# A minibinder interface on a MaoC-like domain

The target is a MaoC-like domain-containing protein from Actinomycetes. Its binding site comprises an arginine-rich β-strand and the neighbouring helices and loops.

Target sequence: MRDLYVGERLPELRLTVELGAMKVFSVLMADPNPIHFDPAHTAALGLGDRPVNQGTLTLSYPVDALLAVLDDPARIRRVRCRFAGSVVADDVVTAGGEVTARHPTGATVSIWLDVEGRGRVLTGEVDVDLS

Starting 80-residue minibinder: MKKRRRITQTKEFKIDPGITMTLTVTASKDDEDGSFEFDIEPTYKVDKKSDKFDKELFRRLLLKFLKPLFQAFLKLFLAK

Backbone model:
Amino acid sequence: MRDLYVGERLPELRLTVELGAMKVFSVLMADPNPIHFDPAHTAALGLGDRPVNQGTLTLSYPVDALLAVLDDPARIRRVRCRFAGSVVADDVVTAGGEVTARHPTGATVSIWLDVEGRGRVLTGEVDVDLS
Amino acid sequence: MKKRRRITQTKEFKIDPGITMTLTVTASKDDEDGSFEFDIEPTYKVDKKSDKFDKELFRRLLLKFLKPLFQAFLKLFLAK
């Protein structure tokens, strides 16, 4: 495992949130809630006319960026995250992170998800074991 | 003083022969800005040397455990 250093940024992950991928994820997770795939349903609830992305799928984007620099997912010892907004179909998102502290046996990595045109909707901190 | 409701769940998964992952998840809602906070702590018990710890398997198991928690917290903290 290579070392991580304070100020180092994770490789960015930029993607469009695709309704098709949200539908596949709903099937895989056995989640039939139409809020995730039916624009008429989300409009009827006053959430706009675009289906809302699953919170777990939204978290997966910055986790993927972190896993790109780790040799073993077991190095992830704690994830603290905060959801401050929703992600909907057709949003363009950018997942990123930055090493904010180095400790004798690990590091703290800040993670985030930005929605183009709306700003940051997910922030978090990950404790990583580097021993 | 602000009052925050917190819910903690712990669940074990056998992810490989000889490796058990335990997920402890605490969730709360910030009453001032309406954001949701999640504190996720995976821990591992290794009975014998195991070959592999698959990144994709870890991600799938983490997300599967978090799904019912997200649904439960939405039900508890938001109108149905």

All structures and outcomes described here are computational predictions, without experimental confirmation. Each variant is built on and compared with the working design, the best binder up to that point. Mutations always refer to the binder.

## The pairing strand and adjoining loop

Mutating Phe38 to Val together with Tyr44 to Leu is predicted to weaken binding greatly. Both lie on the binder strand that pairs with the target: Phe38 packs against target Cys81 and Phe83, and Tyr44 against target Ala74. The smaller side chains may cover these surfaces poorly, but the variant cannot be placed reliably on the target, and neither mutation is isolated.

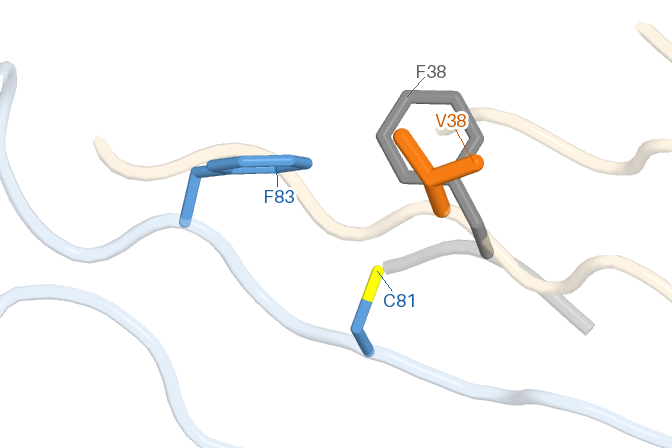
Binder Phe38 to Val is shown with the old side chain in gray, the new one in orange, and target Cys81 and Phe83 in blue. The close-ups each come from a single predicted structure, whose polar contacts are dashed; the discussion ignores those that don't recur across predictions.

For the Phe53 to Glu variant, the predicted strength of binding shrinks. The original loop residue rests on target Pro73 and Ala74, a nonpolar patch that probably suits a ring better than a carboxylate. No dependable binding geometry emerges for the variant.

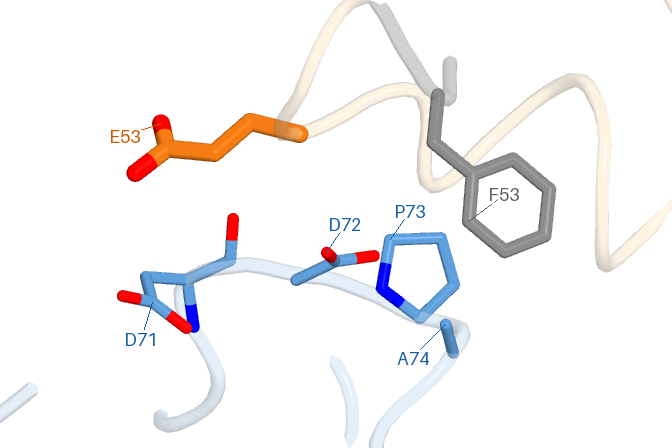
Binder Phe53 to Glu is overlaid on the earlier pose, beside target Asp71, Asp72, Pro73 and Ala74.

As far as modelled binding goes, Ile40 to Phe is detrimental. The isoleucine packs against target Val79 and pairs with its backbone. The phenylalanine also reaches target Ile76, but its backbone hydrogen bond moves to target Arg77, while binder Asp30 and Ser35 lose polar contacts with target Arg82. The larger ring may disturb the alignment of the strands.

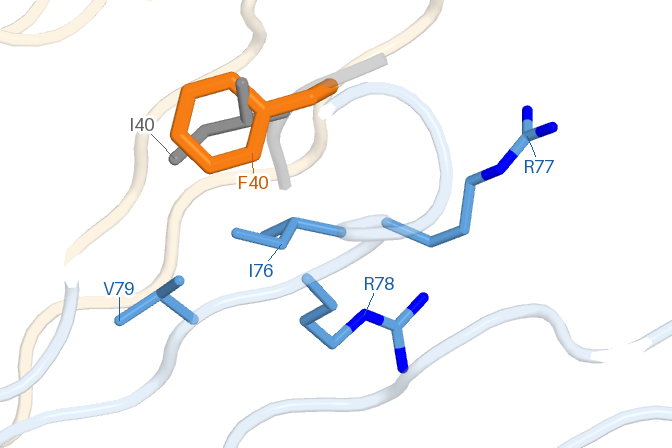
Binder Ile40 to Phe is shown along target Ile76 through Val79, with the old binder overlaid on the new pose.

## The helix and the loop before the pairing strand

In the Lys67 to His variant, the predicted interaction is greatly strengthened. From the binder helix, the lysine hydrogen-bonds to the backbone of target Met29 and Ala30. Histidine instead hydrogen-bonds to target Asp31 and Thr56, and extends the packing on Met29 and Asp31 to target Gln54 and Thr56. A compact ring that can donate and accept hydrogen bonds seems to suit this polar site, even though binder Asp30 loses its salt bridge to target Arg82. This variant becomes the working design.

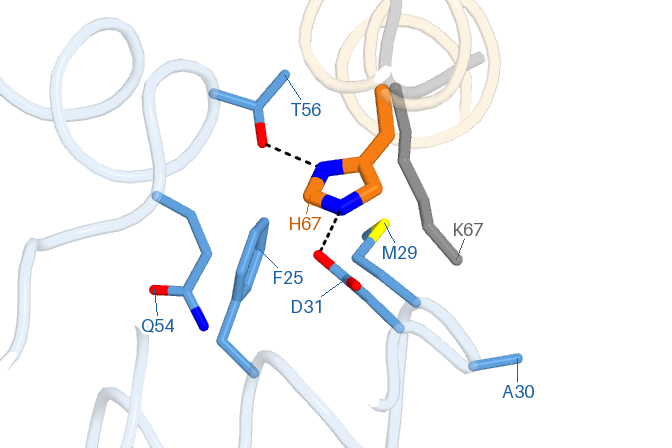
Binder Lys67 to His is shown among target Phe25, Met29, Ala30, Asp31, Gln54 and Thr56.

The complex bearing Gln71 to Gly is expected to be looser than that of the working design. Binder Gln71, one helical turn beyond His67, also hydrogen-bonds to target Asp31. Glycine keeps no lasting contact and may make the helix less stable.

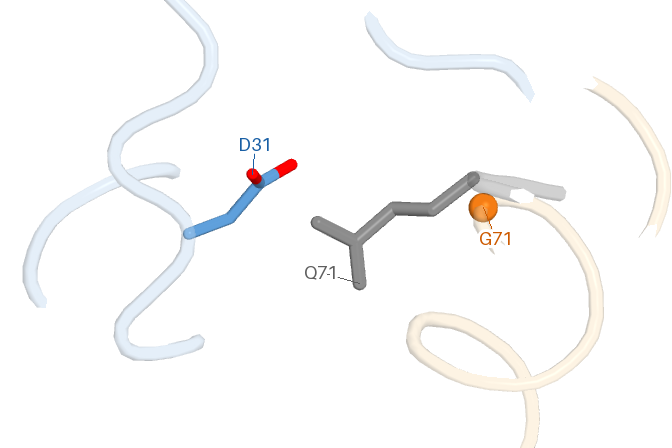
Binder Gln71 to Gly is shown opposite target Asp31.

Combining Gly34 to Asn with Ser35 to Ile strengthens predicted binding. In this binder loop, Asn34 only grazes target Phe83, whereas Ile35 gives up the serine's hydrogen bond to target Arg82 and packs against both Arg82 and Ala84. The added nonpolar contact may outweigh the lost polar ones, including a salt bridge from binder Asp33, although the two mutations are not separated. Both are carried forward.

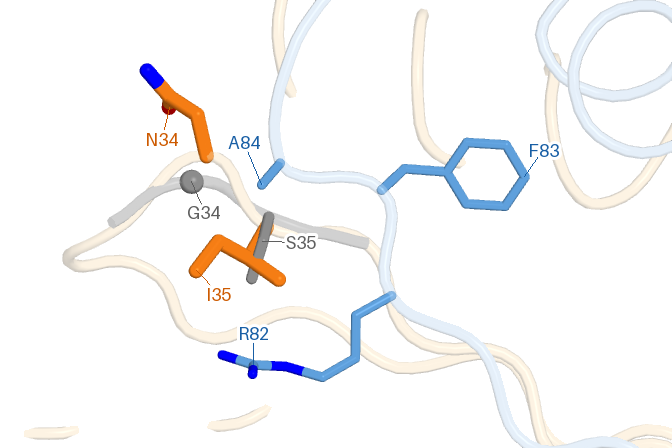
Binder Gly34 to Asn and Ser35 to Ile are shown beside target Arg82, Phe83 and Ala84.

## Side chains along the strand and helix

For the Phe70 to Arg variant, computed binding strength falls sharply. The phenylalanine lies against target Gly55 and Phe83, while arginine merely brushes target Asp31, His36 and Gly55. A charged group is probably a poor substitute for nonpolar packing here.

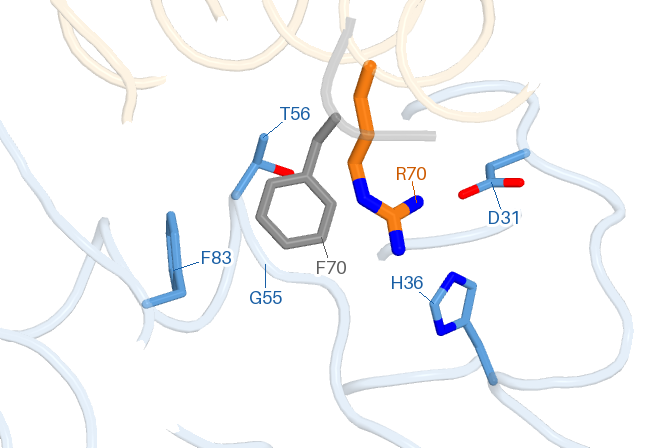
Binder Phe70 to Arg is shown with target Asp31, His36, Gly55, Thr56 and Phe83.

Tyr44 to Glu with Phe58 to Lys is highly detrimental to predicted binding. Position 44 loses its contact with target Ala74. On the helix, Phe58 covers target Leu67, Pro73 and Ile76; lysine retains only Pro73 of these and forms a salt bridge with target Asp72. The binder shifts and its Phe36 no longer pairs with target Phe83, suggesting that the new charge pair cannot replace the aromatic packing.

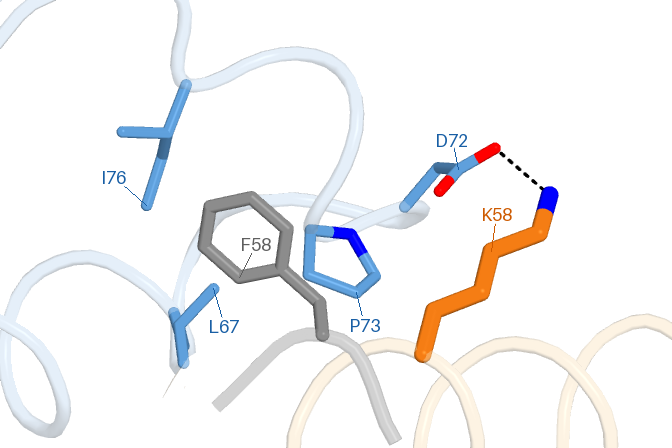
Binder Phe58 to Lys is shown with target Leu67, Asp72, Pro73 and Ile76.

In the variant combining Phe38 to Ala and Lys55 to His, the modelled interaction is greatly weakened. Alanine removes the ring that meets target Phe83, and histidine may be too short to reproduce the lysine's hydrogen bonds to the backbone of target Leu67 and Leu70. Both explanations are tentative because the variant's placement is uncertain.

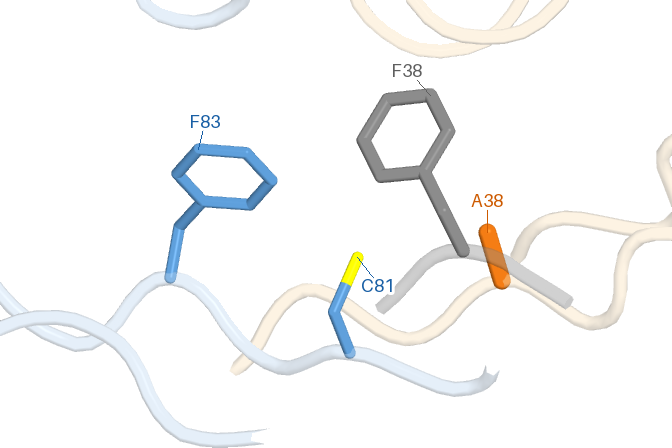
Binder Phe38 to Ala is overlaid on the earlier pose, beside target Cys81 and Phe83.

The complex bearing Asp39 to Asn and Tyr44 to Glu is predicted to be much looser. Strand position 39 exchanges a salt bridge with target Arg78 for a hydrogen bond and packing. Glu44 still touches target Ala74, but binder Pro42, Phe53 and Phe58 lose contacts, possibly because a charge in place of the tyrosine unsettles this region.

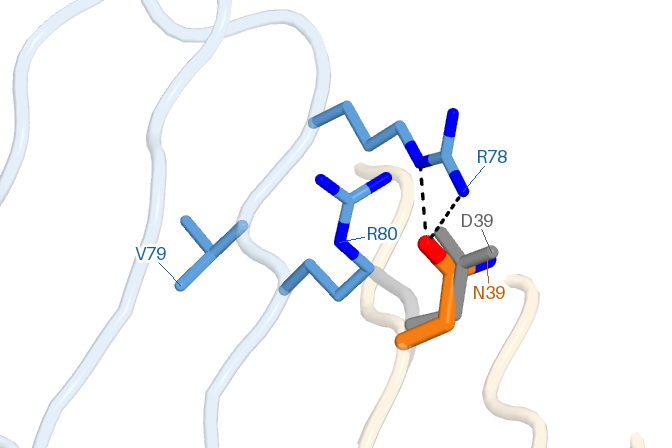
Binder Asp39 to Asn is shown against target Arg78, Val79 and Arg80.

Ile40 to Phe together with Arg59 to Pro greatly weakens computed binding. Here Phe40 keeps its backbone pairing with target Val79 and also reaches target Leu59. The proline touches target Leu67 but forfeits the arginine's hydrogen bond to target Ser60 and salt bridge with target Asp64. Lacking an amide hydrogen, it may also distort the helix.

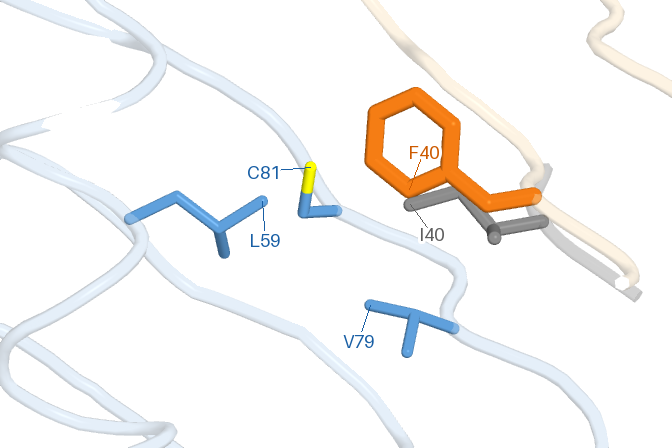
Binder Ile40 to Phe is shown with target Leu59, Val79 and Cys81.

For the variant with Asp39 to Asn and Phe70 to Met, predicted binding strength grows. Asn39 hydrogen-bonds to target Arg78 and lies against both Arg78 and Arg80. Met70 preserves the contacts with target Gly55 and Phe83 and adds Thr56, which binder Leu66 now also touches. A flexible nonpolar chain may let the helix settle more closely, but either mutation could be responsible. Both enter the working design.

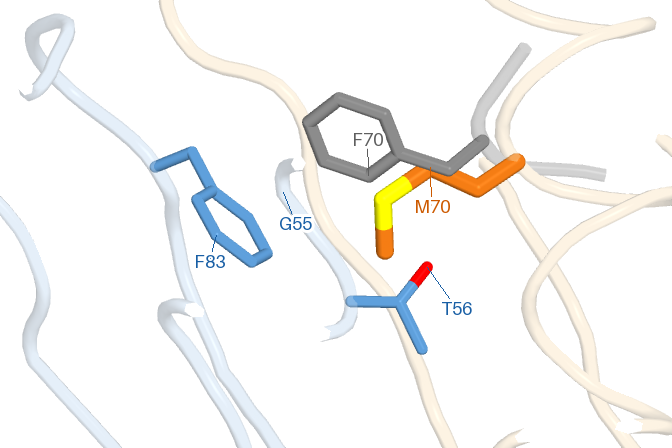
Binder Phe70 to Met is shown against target Gly55, Thr56 and Phe83.

## The start of the helix and the surrounding scaffold

For modelled binding, Phe58 to Lys with Arg60 to Phe is strongly detrimental. Phe60 reaches target Leu28 and Met29, where the arginine had no persistent partner. Lys58, however, again abandons target Leu67 and Ile76 for a salt bridge with Asp72, and the new contacts apparently fail to compensate.

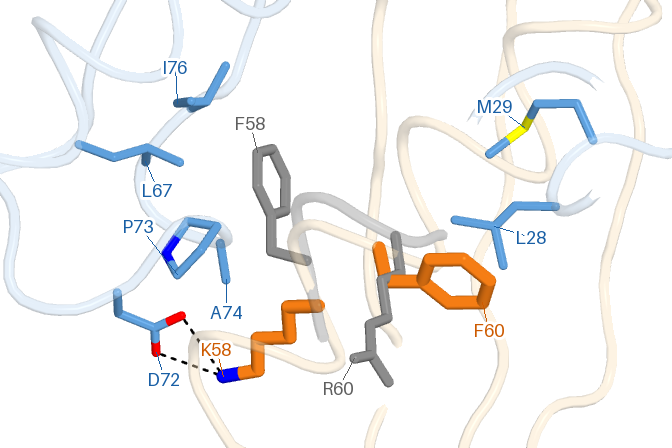
Binder Phe58 to Lys and Arg60 to Phe are shown with target residues including Leu28, Met29, Leu67, Asp72 and Ile76.

In the variant with Gly18 to Lys and Lys48 to Asp, the predicted interaction is greatly weakened. Neither loop position holds a target contact before or after mutation, and binder Glu41 even gains a salt bridge with target Arg78. The contacts do not explain this result.

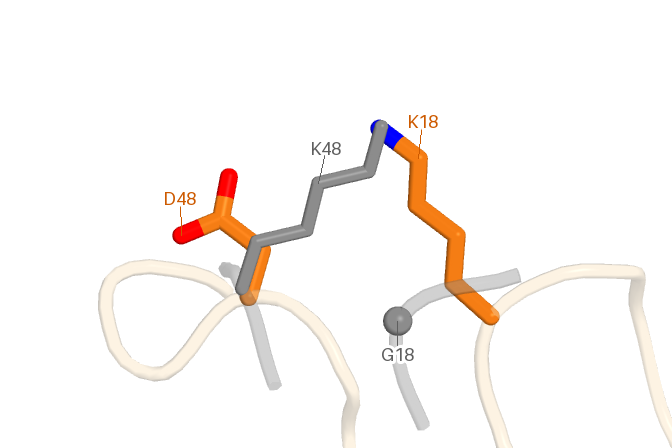
Binder Gly18 to Lys and Lys48 to Asp are shown with the old binder overlaid on the new pose and no target residue nearby.

The complex bearing Val25 to Ala and Pro68 to Met is expected to be about as tight as that of the working design. Neither strand position 25 nor helix position 68 engages the target with either side chain, and contacts gained and lost elsewhere appear to balance. The mutations are not retained.

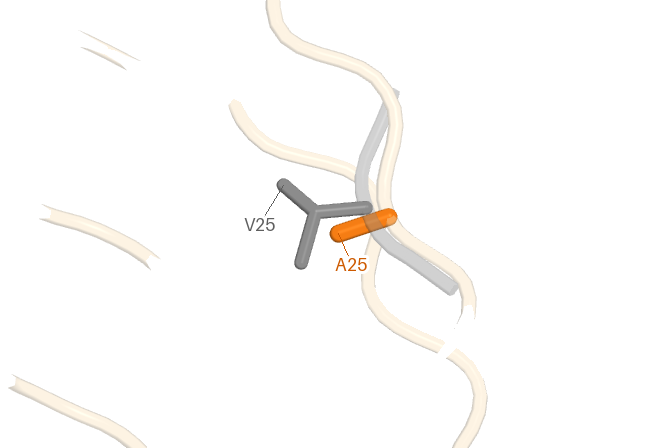
Binder Val25 to Ala is shown with no target residue close enough to draw.

Ile19 to Leu leaves predicted binding essentially unchanged. This exchange of similar side chains on a scaffold strand neither makes nor removes a target contact, and it is not carried forward.

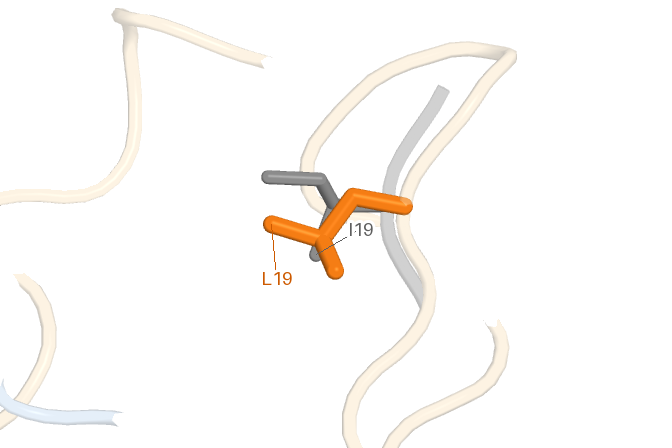
Binder Ile19 to Leu is shown with no target residue in range.

For the variant with Phe58 to Lys and Phe77 to Ala, computed binding strength drops steeply. Lys58 keeps target Leu67 but loses Pro73 and Ile76. The binder shifts, and its Lys55 releases the target backbone. Helix position 77 has no stable target contact in either form, though removing its ring could affect the binder's own fold.

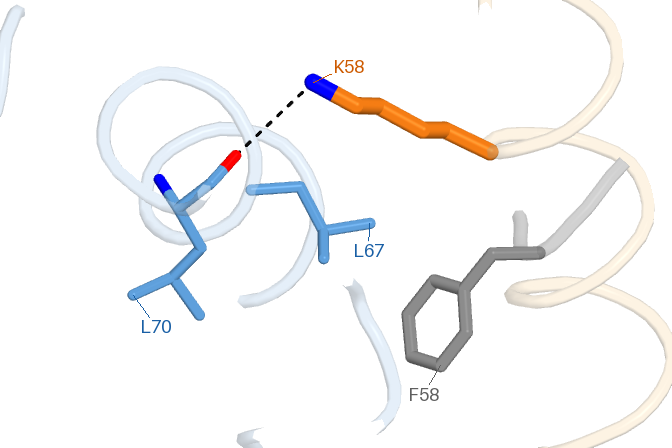
Binder Phe58 to Lys is shown near target Leu67 and Leu70, with the old binder overlaid on the new pose.

As far as predicted binding goes, Asp54 to Tyr is highly detrimental. Both side chains only skim target Pro73 from the loop before the helix. The effect may be indirect, since binder Phe58 loses its packing against target Leu67 and Ile76.

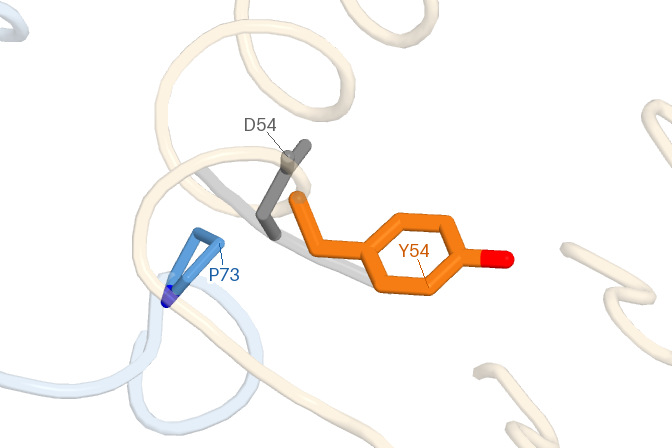
Binder Asp54 to Tyr is shown beside target Pro73.

## The interface as a whole

The best design carries Gly34 to Asn, Ser35 to Ile, Asp39 to Asn, Lys67 to His and Phe70 to Met, and is predicted to bind far better than the starting design.

Final sequence: MKKRRRITQTKEFKIDPGITMTLTVTASKDDEDNIFEFNIEPTYKVDKKSDKFDKELFRRLLLKFLHPLMQAFLKLFLAK

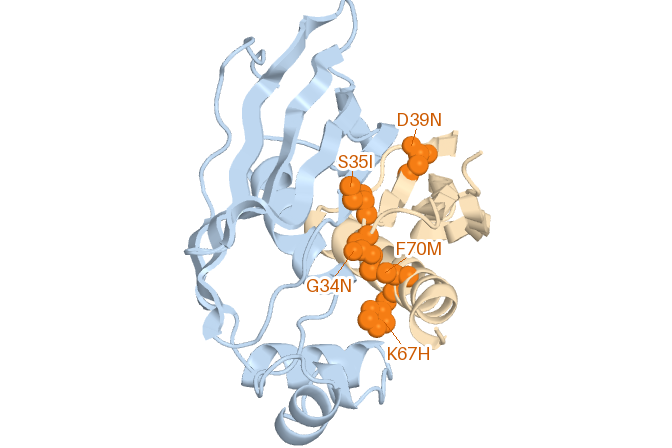
The final complex is shown with the target in pale blue, the binder in pale orange and the mutated side chains as orange spheres.

The predictions favor a binder that pairs a strand with the target and lays a helix alongside it. Binder positions 36, 38 and 40 supply backbone hydrogen bonds to target Phe83, Cys81 and Val79, with isoleucine preferred to phenylalanine at 40. Aromatic residues at binder positions 38, 44, 53 and 58 cover nonpolar patches and appear worth keeping, although only position 53 is tested alone.

On the binder helix, the clearest gain comes from histidine at 67, which shares target Asp31 with the glutamine at 71. Binder position 70 suits a nonpolar chain, while Lys55 and Arg59 provide long polar ones. Met70 with Asn39, and Asn34 with Ile35, are favored as pairs.

The predictions disfavor charged replacements at binder positions 44, 53, 58 and 70, even where a salt bridge forms, as well as variants that put glycine or proline in place of contacting helix residues. Binder loop positions 18, 48 and 54 also call for caution, because mutations with little or no direct target contact can still be costly.